Study questions: nanobody mutations against a Tylenchomorpha protein-tyrosine-phosphatase

The target is a protein-tyrosine-phosphatase from Tylenchomorpha, possibly one domain of it: MFVPPKVPEEKPQKPTILFSICEIRPHLFIAGYGAITEKKLKDHGITHVVDCTNIPKSKCYEGIEYFDVPVDDSEMGRLNKYFESSAEFIEQAKSKGGKTIVYCAAGVSRSAALCMVYLMISEKITLEESYIVVCRARPLIAPNNGFWRQMIDFEKEKTGQNTVQLLKGMNRPVPSVYLNKSKIIGST
The binder is a nanobody, numbered sequentially along the chain rather than by an antibody scheme, and its starting sequence is: QVQLQESGGGLVQAGGSLRLSCKASGITFTFDAMTWYRQAPGKERELVALIFSNGSTETVDSVKGRFTISRDNVQNTVYLEMNNLKPEDTAVYYCNAGEFEEEDEYWGQGTQVTVSS

Co-folded model of the target and the binder:
């Protein structure tokens, strides 16, 4: 009777956000590796990829330019080494009328951080504002705390601002922007 | 018809361990990705861990070092080993599976995990 299965709905369901390609800007998309197929990339008009999965022999499709960010999703990962170069790759694609997708394994940490940094650089917005933009497009994003520290340091270095803080929590620090997440998602 | 069935939830004391299982039935193929999510009362559903068919895994920061995802392709089962459980891990845990090319995605009904202090 009750049946656990929302699974057997008769018509195709849209994928959940994990398996979806999410649009941040007309030229900028974010996803997890599970959403990446040649058909989906072509249907979105993707010309450039920032691949931050760090997976050996990761998929590469003909006609697409790739920028590899071989960083693991760990607090020890040096993602900041690629902040400016990945942002330049995305901006160069945009200047040619191209579209870039940024993806990592689950589309929640590495790709989210790089998209947030790109928006800070290209749109001259704060780290807090960049989180709001990316989170509205992909509510699952949650960069690890090492990446948060790197982005916070980057904002301070480039602008002198400190708009996100890692708040002391019970067992680990929590980024201040997470306190307003339900308001961010619900406001649009 | 494809179905995902979670099991292994229950009540456990803080510091304890549980092993969740999610068995897929009604299929003759291997999913490209299988994922555990959780949702606590009043909170948004959040990713916990993910495993691809090639064995690559990802675990979110809040549970890294305590939770491990694995899969058994012969039994079409994905596992979540949860160690050093804390009250904040209390939630309904959901299994999800999907295929890249087919855009098909399946959800289990969830299994309750309750961690008492």
């Amino acid at each position: 009777m009750f049946v656990p299965p929302k699974v057997p709905e008769e018509k195709p369901q849209k994928p959940t956000i994990l398996f979806s390609i999410c649009e941040i800007r007309p030229h900028l998309f974010i996803a997890g590796y599970g959403a990446i197929t040649e058909k989906k990339l072509k249907d979105h008009g993707i010309t450039h990829v920032v691949d931050c999965t760090n997976i050996p022999k990761s998929k590469c499709y003909e006609g697409i330019e790739y920028f590899d960010v071989p960083v693991d999703d760990s607090e020890m990962g040096r993602l900041n080494k690629y902040f400016e170069s990945s942002a330049e790759f995305i901006e160069q694609a945009k200047s040619k009328g191209g579209k870039t997708i940024v993806y990592c394994a689950a589309g929640v940490s590495r790709s989210a951080a790089l998209c947030m940094v790109y928006l800070m650089i290209s749109e001259k917005i704060t780290l807090e504002e960049s989180y709001i933009v990316v989170c509205r497009a992909r509510p699952l994003i949650a960069p690890n705390n090492g990446f948060w520290r790197q982005m916070i340091d980057f904002e301070k270095e480039k602008t002198g601002q400190n708009t996100v803080q890692l708040l002391k929590g019970m067992n680990r620090p929590v980024p201040s922007v997470y306190l307003n997440k339900s308001k961010i998602i619900g406001s649009t | 018809q494809v179905q995902l069935q979670e099991s292994g939830g229950g009540l456990v004391q803080a510091g304890g361990s549980l092993r969740l299982s999610c068995k897929a039935s009604g299929i003759t193929f291997t999913f490209d990705a299988m994922t555990w999510y959780r949702q606590a009362p009043g909170k948004e559903r959040e990713l916990v861990a993910l495993i691809f068919s090639n064995g690559s895994t990802e675990t979110v920061d809040s549970v890294k070092g305590r939770f491990t995802i694995s899969r058994d392709n012969v039994q079409n089962t994905v596992y979540l080993e949860m160690n050093n459980l804390k009250p904040e891990d209390t939630a309904v845990y959901y299994c999800n599976a999907g295929e890249f090319e087919e855009e098909d995605e399946y959800w289990g009904q969830g299994t309750q995990v309750t961690v008492s202090s």
Every structure and every outcome below is a model's prediction; none of it has been measured in an experiment.

1. The parent, meaning the best design so far, is the starting nanobody. Position 56 lies in CDR2, and S56D swaps a small polar serine for a negatively charged aspartate. Any predicted binding benefit from S56D?
Result: None. It's a predicted liability, and the parent stays as it was. In the parent, the binder's S56 only grazes the target's I55. With D56 the model finds no placement it trusts, so there are no new contacts to read. A likely reason is that a charged side chain gains nothing beside a greasy isoleucine.

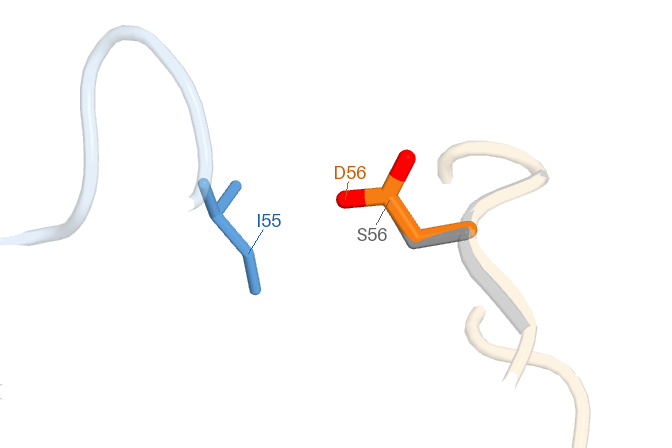
Close-up of S56D laid onto the earlier design's pose, with the old side chain gray, the new one orange and the target's I55 blue. Here and below, any dashes link polar atoms that lie close in one sampled model; the text follows the consensus of the predictions, so the two can differ.

2. The parent is still the starting nanobody. T57I, next door in CDR2, replaces threonine with the more greasy isoleucine. Is the T57I variant predicted to bind the target worse?
Result: Yes, worse, so the mutation is dropped. The contacts do not explain why. The binder's T57 has no lasting contact with the target in the parent, and the variant's own pose is too uncertain to show what I57 would do.

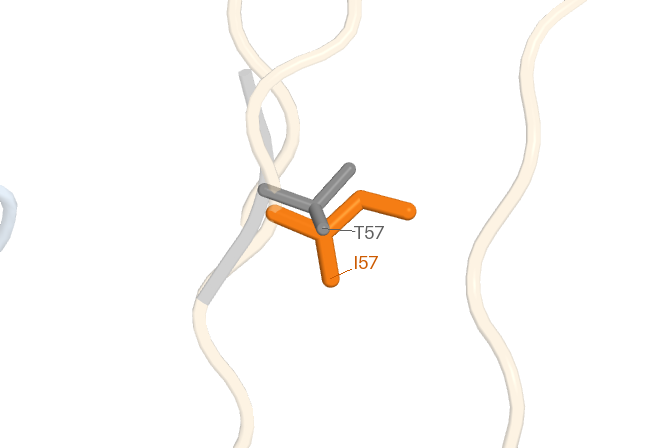
Close-up of T57I, with no target residue close enough to be drawn.

3. Against the same starting parent, E99D changes a residue in CDR3. Both side chains are negatively charged, but aspartate is one carbon shorter. True or false: E99D strengthens predicted binding to the target.
Result: False; predicted binding gets weaker, and E99 stays. Here too the contacts offer no explanation. E99 of the binder touches nothing on the target consistently, and the model gives no dependable pose for D99. The charge is kept, so loss of charge cannot be the reason.

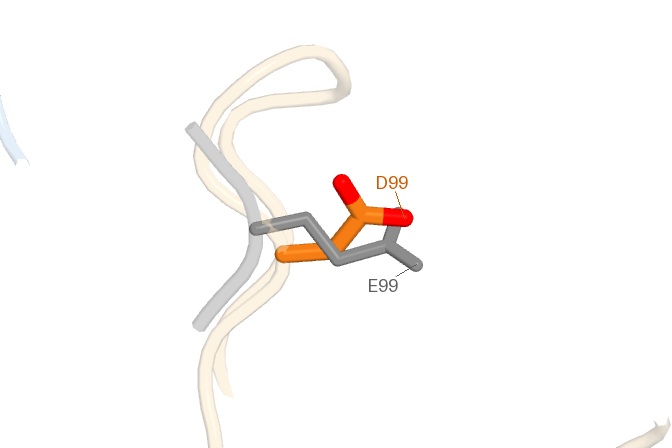
Close-up of E99D, with no target residue close enough to be drawn.

4. The parent remains the starting nanobody. Y106T, near the end of CDR3, trades a large aromatic tyrosine for a small polar threonine. Gain, loss or no change in predicted binding from Y106T?
Result: Loss, by the model's estimate, and Y106 is kept. In the parent, the binder's Y106 makes no steady contact with the target, and the variant's placement cannot be relied on. The contacts therefore leave this loss unexplained, although the mutation does remove an aromatic ring.

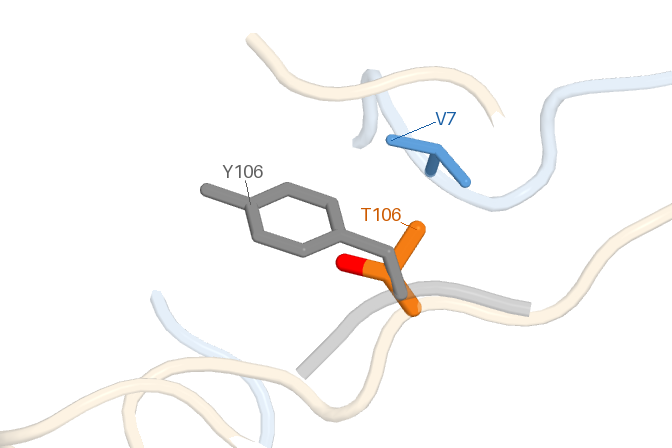
Close-up of Y106T laid onto the earlier design's pose, with the target's V7 drawn.

5. The starting nanobody is again the parent. S56L returns to position 56 in CDR2, this time putting in leucine, which is larger than serine and nonpolar. Does S56L hurt the binder's predicted binding?
Result: No, it helps, and the predicted improvement is large. S56L is carried forward as the new parent. Where S56 only grazed I55, L56 rests against the target's Y33, I55 and A105. Nearby, the binder's F52 also gains contact with G34, and E58 with A106. The likely reason is that a nonpolar side chain suits this largely nonpolar spot, where serine offered little.

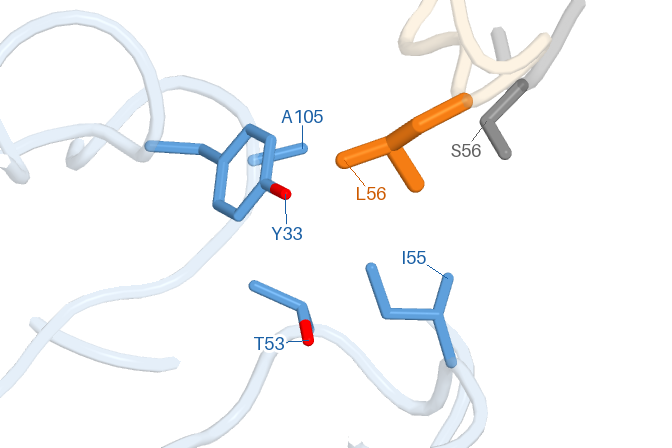
Close-up of S56L, with the target's Y33, T53, I55 and A105 drawn.

6. The parent now carries S56L. E101G, in CDR3, replaces a negatively charged glutamate with glycine, which has no side chain beyond a hydrogen. Any predicted binding benefit from E101G?
Result: None. It's a severe predicted liability, and the parent is unchanged. In the parent, the binder's E101 lies against the target's T37. Glycine has no side chain to keep that contact, which may be part of the reason, but the model yields no trustworthy pose for the variant to confirm it.

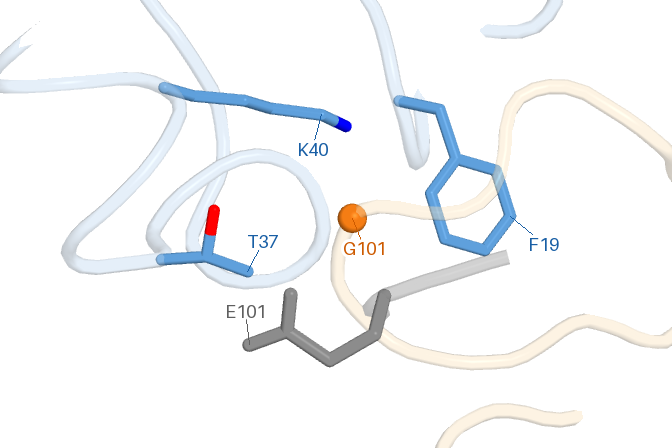
Close-up of E101G laid onto the earlier design's pose, with the target's F19, T37 and K40 drawn.

7. On the same S56L parent, F52Q changes a CDR2 residue from aromatic phenylalanine to polar glutamine. Is the F52Q variant predicted to bind the target worse?
Result: Yes, far worse, so F52 stays. The parent's F52 sits against the target's Y33 and G34. With Q52 the model cannot settle on a convincing pose. Glutamine probably makes a poor substitute here because it is polar and has no ring to set against the tyrosine.

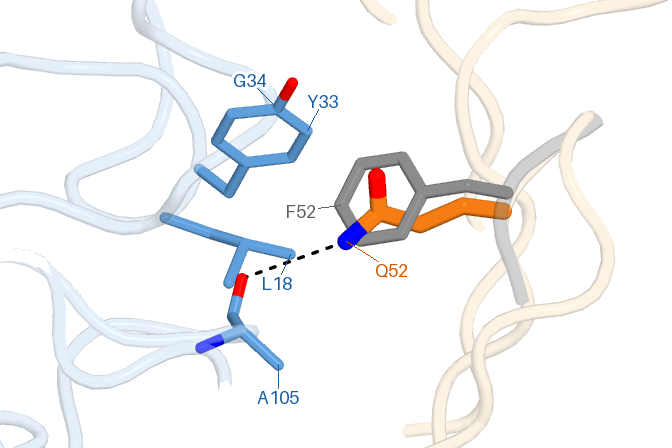
Close-up of F52Q, with the target's L18, Y33, G34 and A105 drawn.

8. The parent still carries S56L alone. F100R, in CDR3, replaces an aromatic phenylalanine with a long, positively charged arginine. True or false: F100R strengthens predicted binding to the target.
Result: True, predicted binding improves, and the parent becomes S56L/F100R. R100 keeps the contacts F100 had with the target's Y33 and G34, and adds a hydrogen bond to the backbone of I36. That added bond is a plausible reason for the gain. The whole pose also shifts, however: L56 now reaches T53, and E58 hydrogen-bonds to the backbone of A106, so the benefit may not come from R100's own contacts alone.

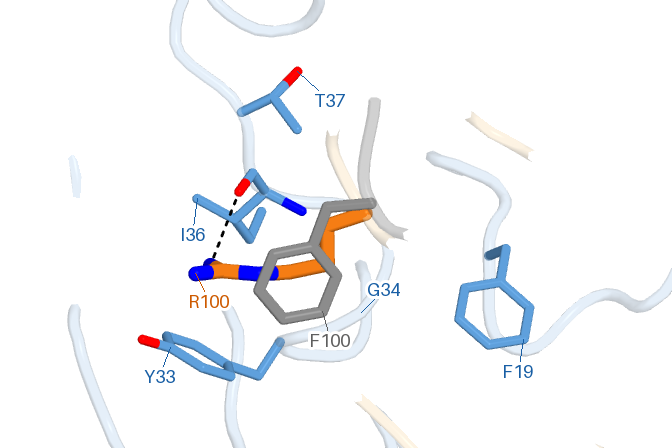
Close-up of F100R, with the target's F19, Y33, G34, I36 and T37 drawn.

9. T57I comes up again, this time on the S56L/F100R parent. Gain, loss or no change in predicted binding from T57I?
Result: No change to speak of, so the parent is kept. T57 only brushes the target's A105, and I57 only brushes A105 and R110. A side chain with so little contact either way would be expected to matter little. That does not explain why the same mutation was predicted to weaken the starting nanobody.

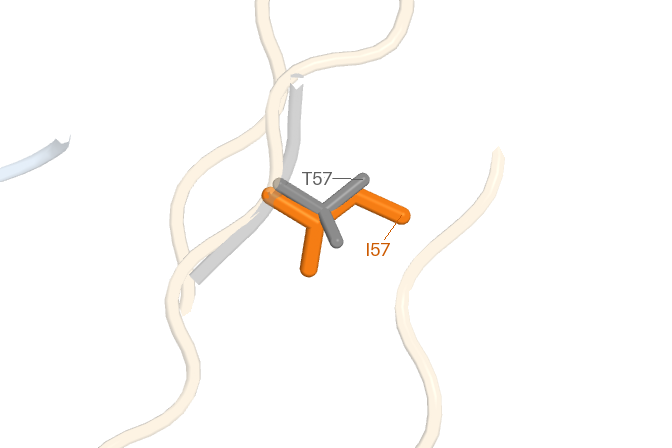
Close-up of T57I on the newer parent, with no target residue close enough to be drawn.

10. The parent is still S56L/F100R. F52V puts valine, nonpolar but smaller and without a ring, at position 52 in CDR2. Does F52V hurt the binder's predicted binding?
Result: Yes, it hurts predicted binding badly, and F52 is retained. V52 still touches the target's Y33 but loses G34. Elsewhere, L50 gains A105 and R100 gains T37, while L47 loses L18, L56 loses Y33, and E58 loses its hydrogen bond to the backbone of A106. The likely reason is that valine is too small to fill the place of phenylalanine.

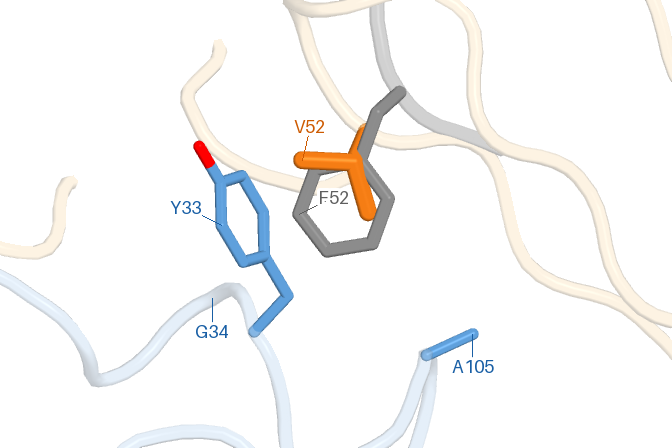
Close-up of F52V, with the target's Y33, G34 and A105 drawn.

11. On the S56L/F100R parent, L50V trims a CDR2 leucine to the slightly smaller valine, which is also nonpolar. Any predicted binding benefit from L50V?
Result: No benefit, no harm, as far as the model can tell, and the parent keeps L50. Leucine touches the target's L18 and A106; valine holds on to L18 but gives up A106. Both side chains are nonpolar, which may be enough for this position.

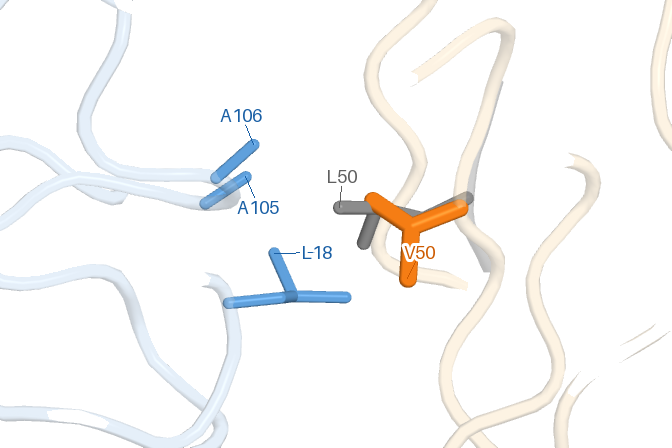
Close-up of L50V, with the target's L18, A105 and A106 drawn.

12. The parent is unchanged, S56L/F100R. F52W keeps an aromatic side chain at position 52 but makes it larger. Is the F52W variant predicted to bind the target worse?
Result: Yes, far worse, and F52 stays. This is despite W52 keeping the target's Y33 and G34, adding F19, and gaining a hydrogen bond to the backbone of A105. Meanwhile L47 loses L18, L56 loses T53, and R100 loses its hydrogen bond to the backbone of I36. Tryptophan's extra bulk may win its own contacts at the expense of its neighbors'.

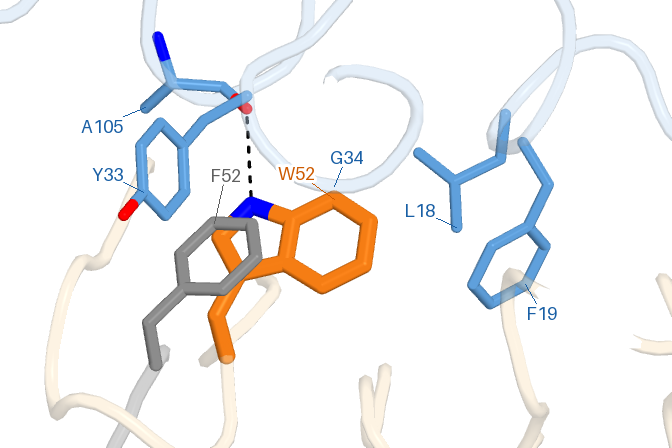
Close-up of F52W, with the target's L18, F19, Y33, G34 and A105 drawn.

13. Still on the S56L/F100R parent, G98A adds a single methyl group at the start of CDR3. True or false: G98A strengthens predicted binding to the target.
Result: True, predicted binding improves, and the parent becomes S56L/F100R/G98A. G98 has no steady contact with the target, whereas A98 rests against F19. R100 also picks up contact with T37. The small nonpolar methyl group beside an aromatic residue is a reasonable explanation.

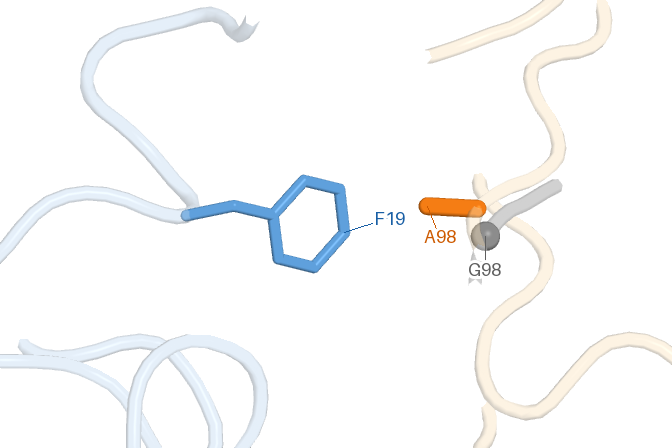
Close-up of G98A, with the target's F19 drawn.

14. The parent now carries all three mutations, S56L/F100R/G98A. L56D replaces the CDR2 leucine with a charged aspartate. Gain, loss or no change in predicted binding from L56D?
Result: Loss, and a large one by prediction, so L56 stays. In the parent, L56 touches the target's Y33, T53, I55 and A105. With D56 no reliable pose emerges. A charged side chain is probably a poor replacement for leucine among these mostly nonpolar contacts, in keeping with S56D on the starting nanobody.

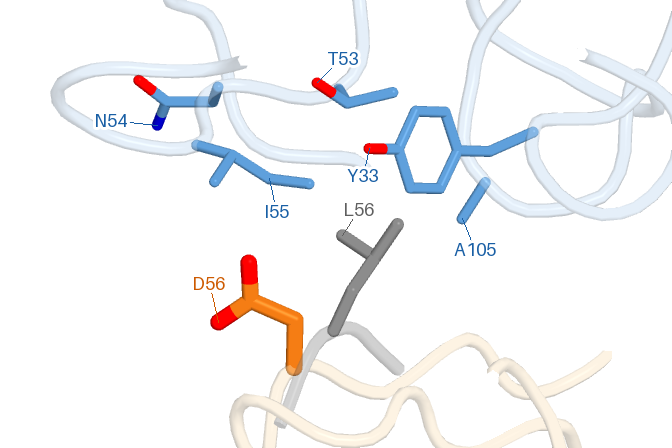
Close-up of L56D, with the target's Y33, T53, N54, I55 and A105 drawn.

15. F52V is put to the S56L/F100R/G98A parent. Does F52V hurt the binder's predicted binding?
Result: Yes, it is again predicted to hurt binding severely, and the parent keeps F52. Phenylalanine lies against the target's Y33 and G34, while the variant gets no pose the model can stand behind. The earlier inference still fits: valine is nonpolar but lacks the size and the ring of phenylalanine.

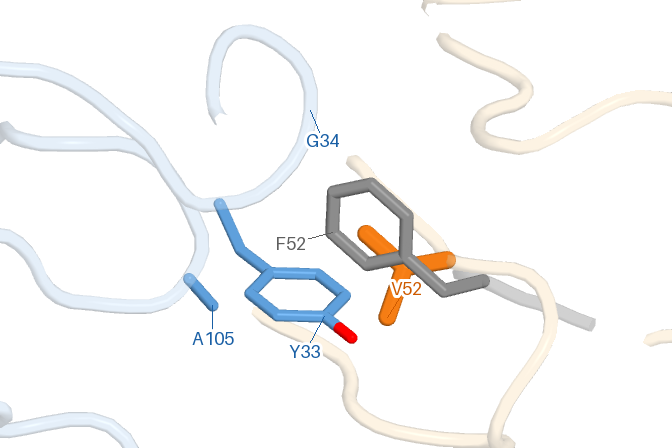
Close-up of F52V on the newest parent, with the target's Y33, G34 and A105 drawn.

16. E99D is likewise revisited on the S56L/F100R/G98A parent. Any predicted binding benefit from E99D?
Result: No benefit, no harm in the prediction, and E99 is kept. Neither E99 nor D99 has a lasting contact with the target. R100, next to it, loses its contact with T37, yet the predicted outcome hardly moves. The contacts do not show why this mutation looked harmful in the starting nanobody.

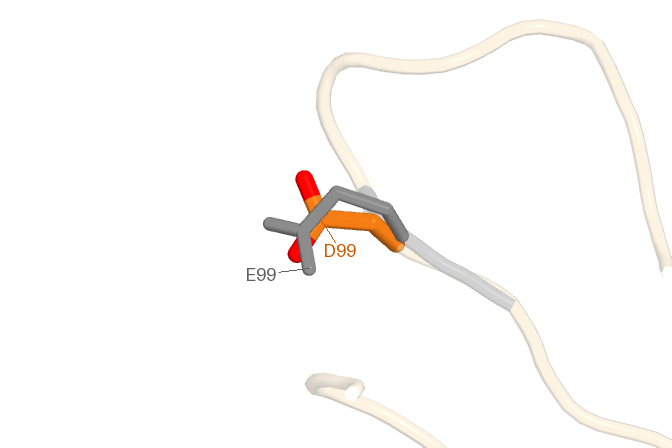
Close-up of E99D on the newest parent, with no target residue close enough to be drawn.

17. The parent is still S56L/F100R/G98A. L50F replaces the CDR2 leucine with a larger, aromatic phenylalanine. Is the L50F variant predicted to bind the target worse?
Result: Yes, far worse, and L50 stays. F50 keeps the target's L18 and A106 and adds A105, but the pose shifts. R100 gains F19, while Y37 loses its hydrogen bond to T16, L47 loses L18, and L56 loses T53. The larger ring may simply be too big to fit without disturbing its surroundings.

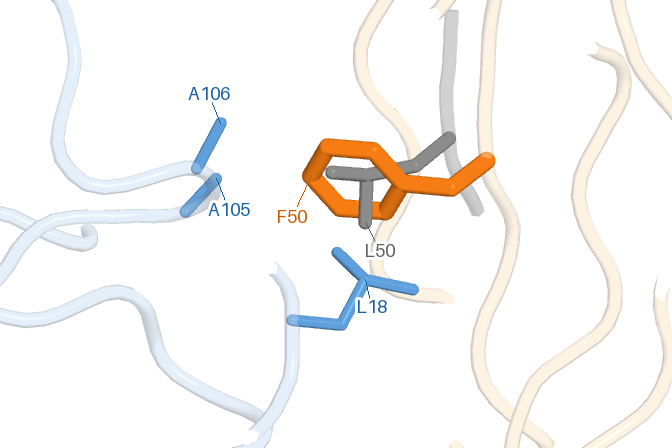
Close-up of L50F, with the target's L18, A105 and A106 drawn.

The best design overall is S56L/F100R/G98A, predicted to bind far better than the starting nanobody, with a confident modelled interface: QVQLQESGGGLVQAGGSLRLSCKASGITFTFDAMTWYRQAPGKERELVALIFSNGLTETVDSVKGRFTISRDNVQNTVYLEMNNLKPEDTAVYYCNAAEREEEDEYWGQGTQVTVSS

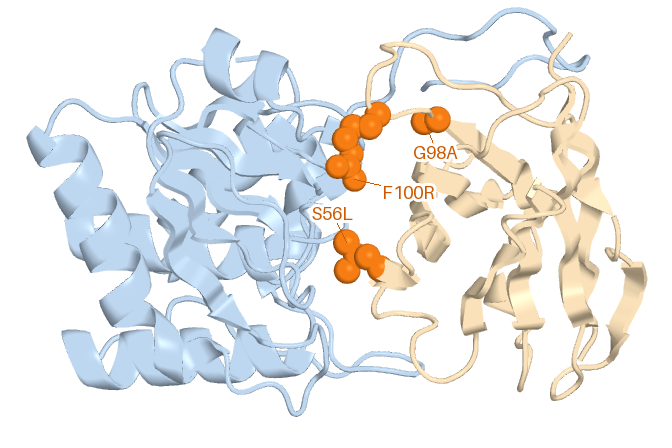
The whole final complex, with the target pale blue, the binder pale orange and the side chains that differ from the start as orange spheres.

What does this target want from a binder? The predictions favor a nonpolar CDR2 surface set against the target's L18, Y33, I55, A105 and A106. Position 56 calls for leucine: serine is predicted to be much weaker, and aspartate fails on both parents tried. Position 52 calls for phenylalanine itself, since glutamine, valine and tryptophan are all predicted to be far worse. Position 50 accepts leucine or valine but not phenylalanine.

In CDR3, the predictions favor arginine over phenylalanine at position 100, though a shifted pose clouds the reason, and alanine over glycine at 98, beside the target's F19. Glutamate is much preferred to glycine at 101, and tyrosine to threonine at 106, each tested on one earlier parent only. T57I and E99D look harmful at first and neutral later, so their effect seems to depend on the rest of the design.

Charged and polar contacts surround this core in the final model. The binder's E58 pairs with the target's R110, E103 with K40, K64 with D73 and D61 with R172, while E105 and Y37 hydrogen-bond to T16. None of these six was mutated, so their importance is untested. E58 and D61 also lie near the like-charged D73 and E75.

What to avoid, on these predictions, is a negative charge at 56, a polar or undersized side chain at 52, and extra bulk at 50 or 52, even when the larger residue gains contacts of its own.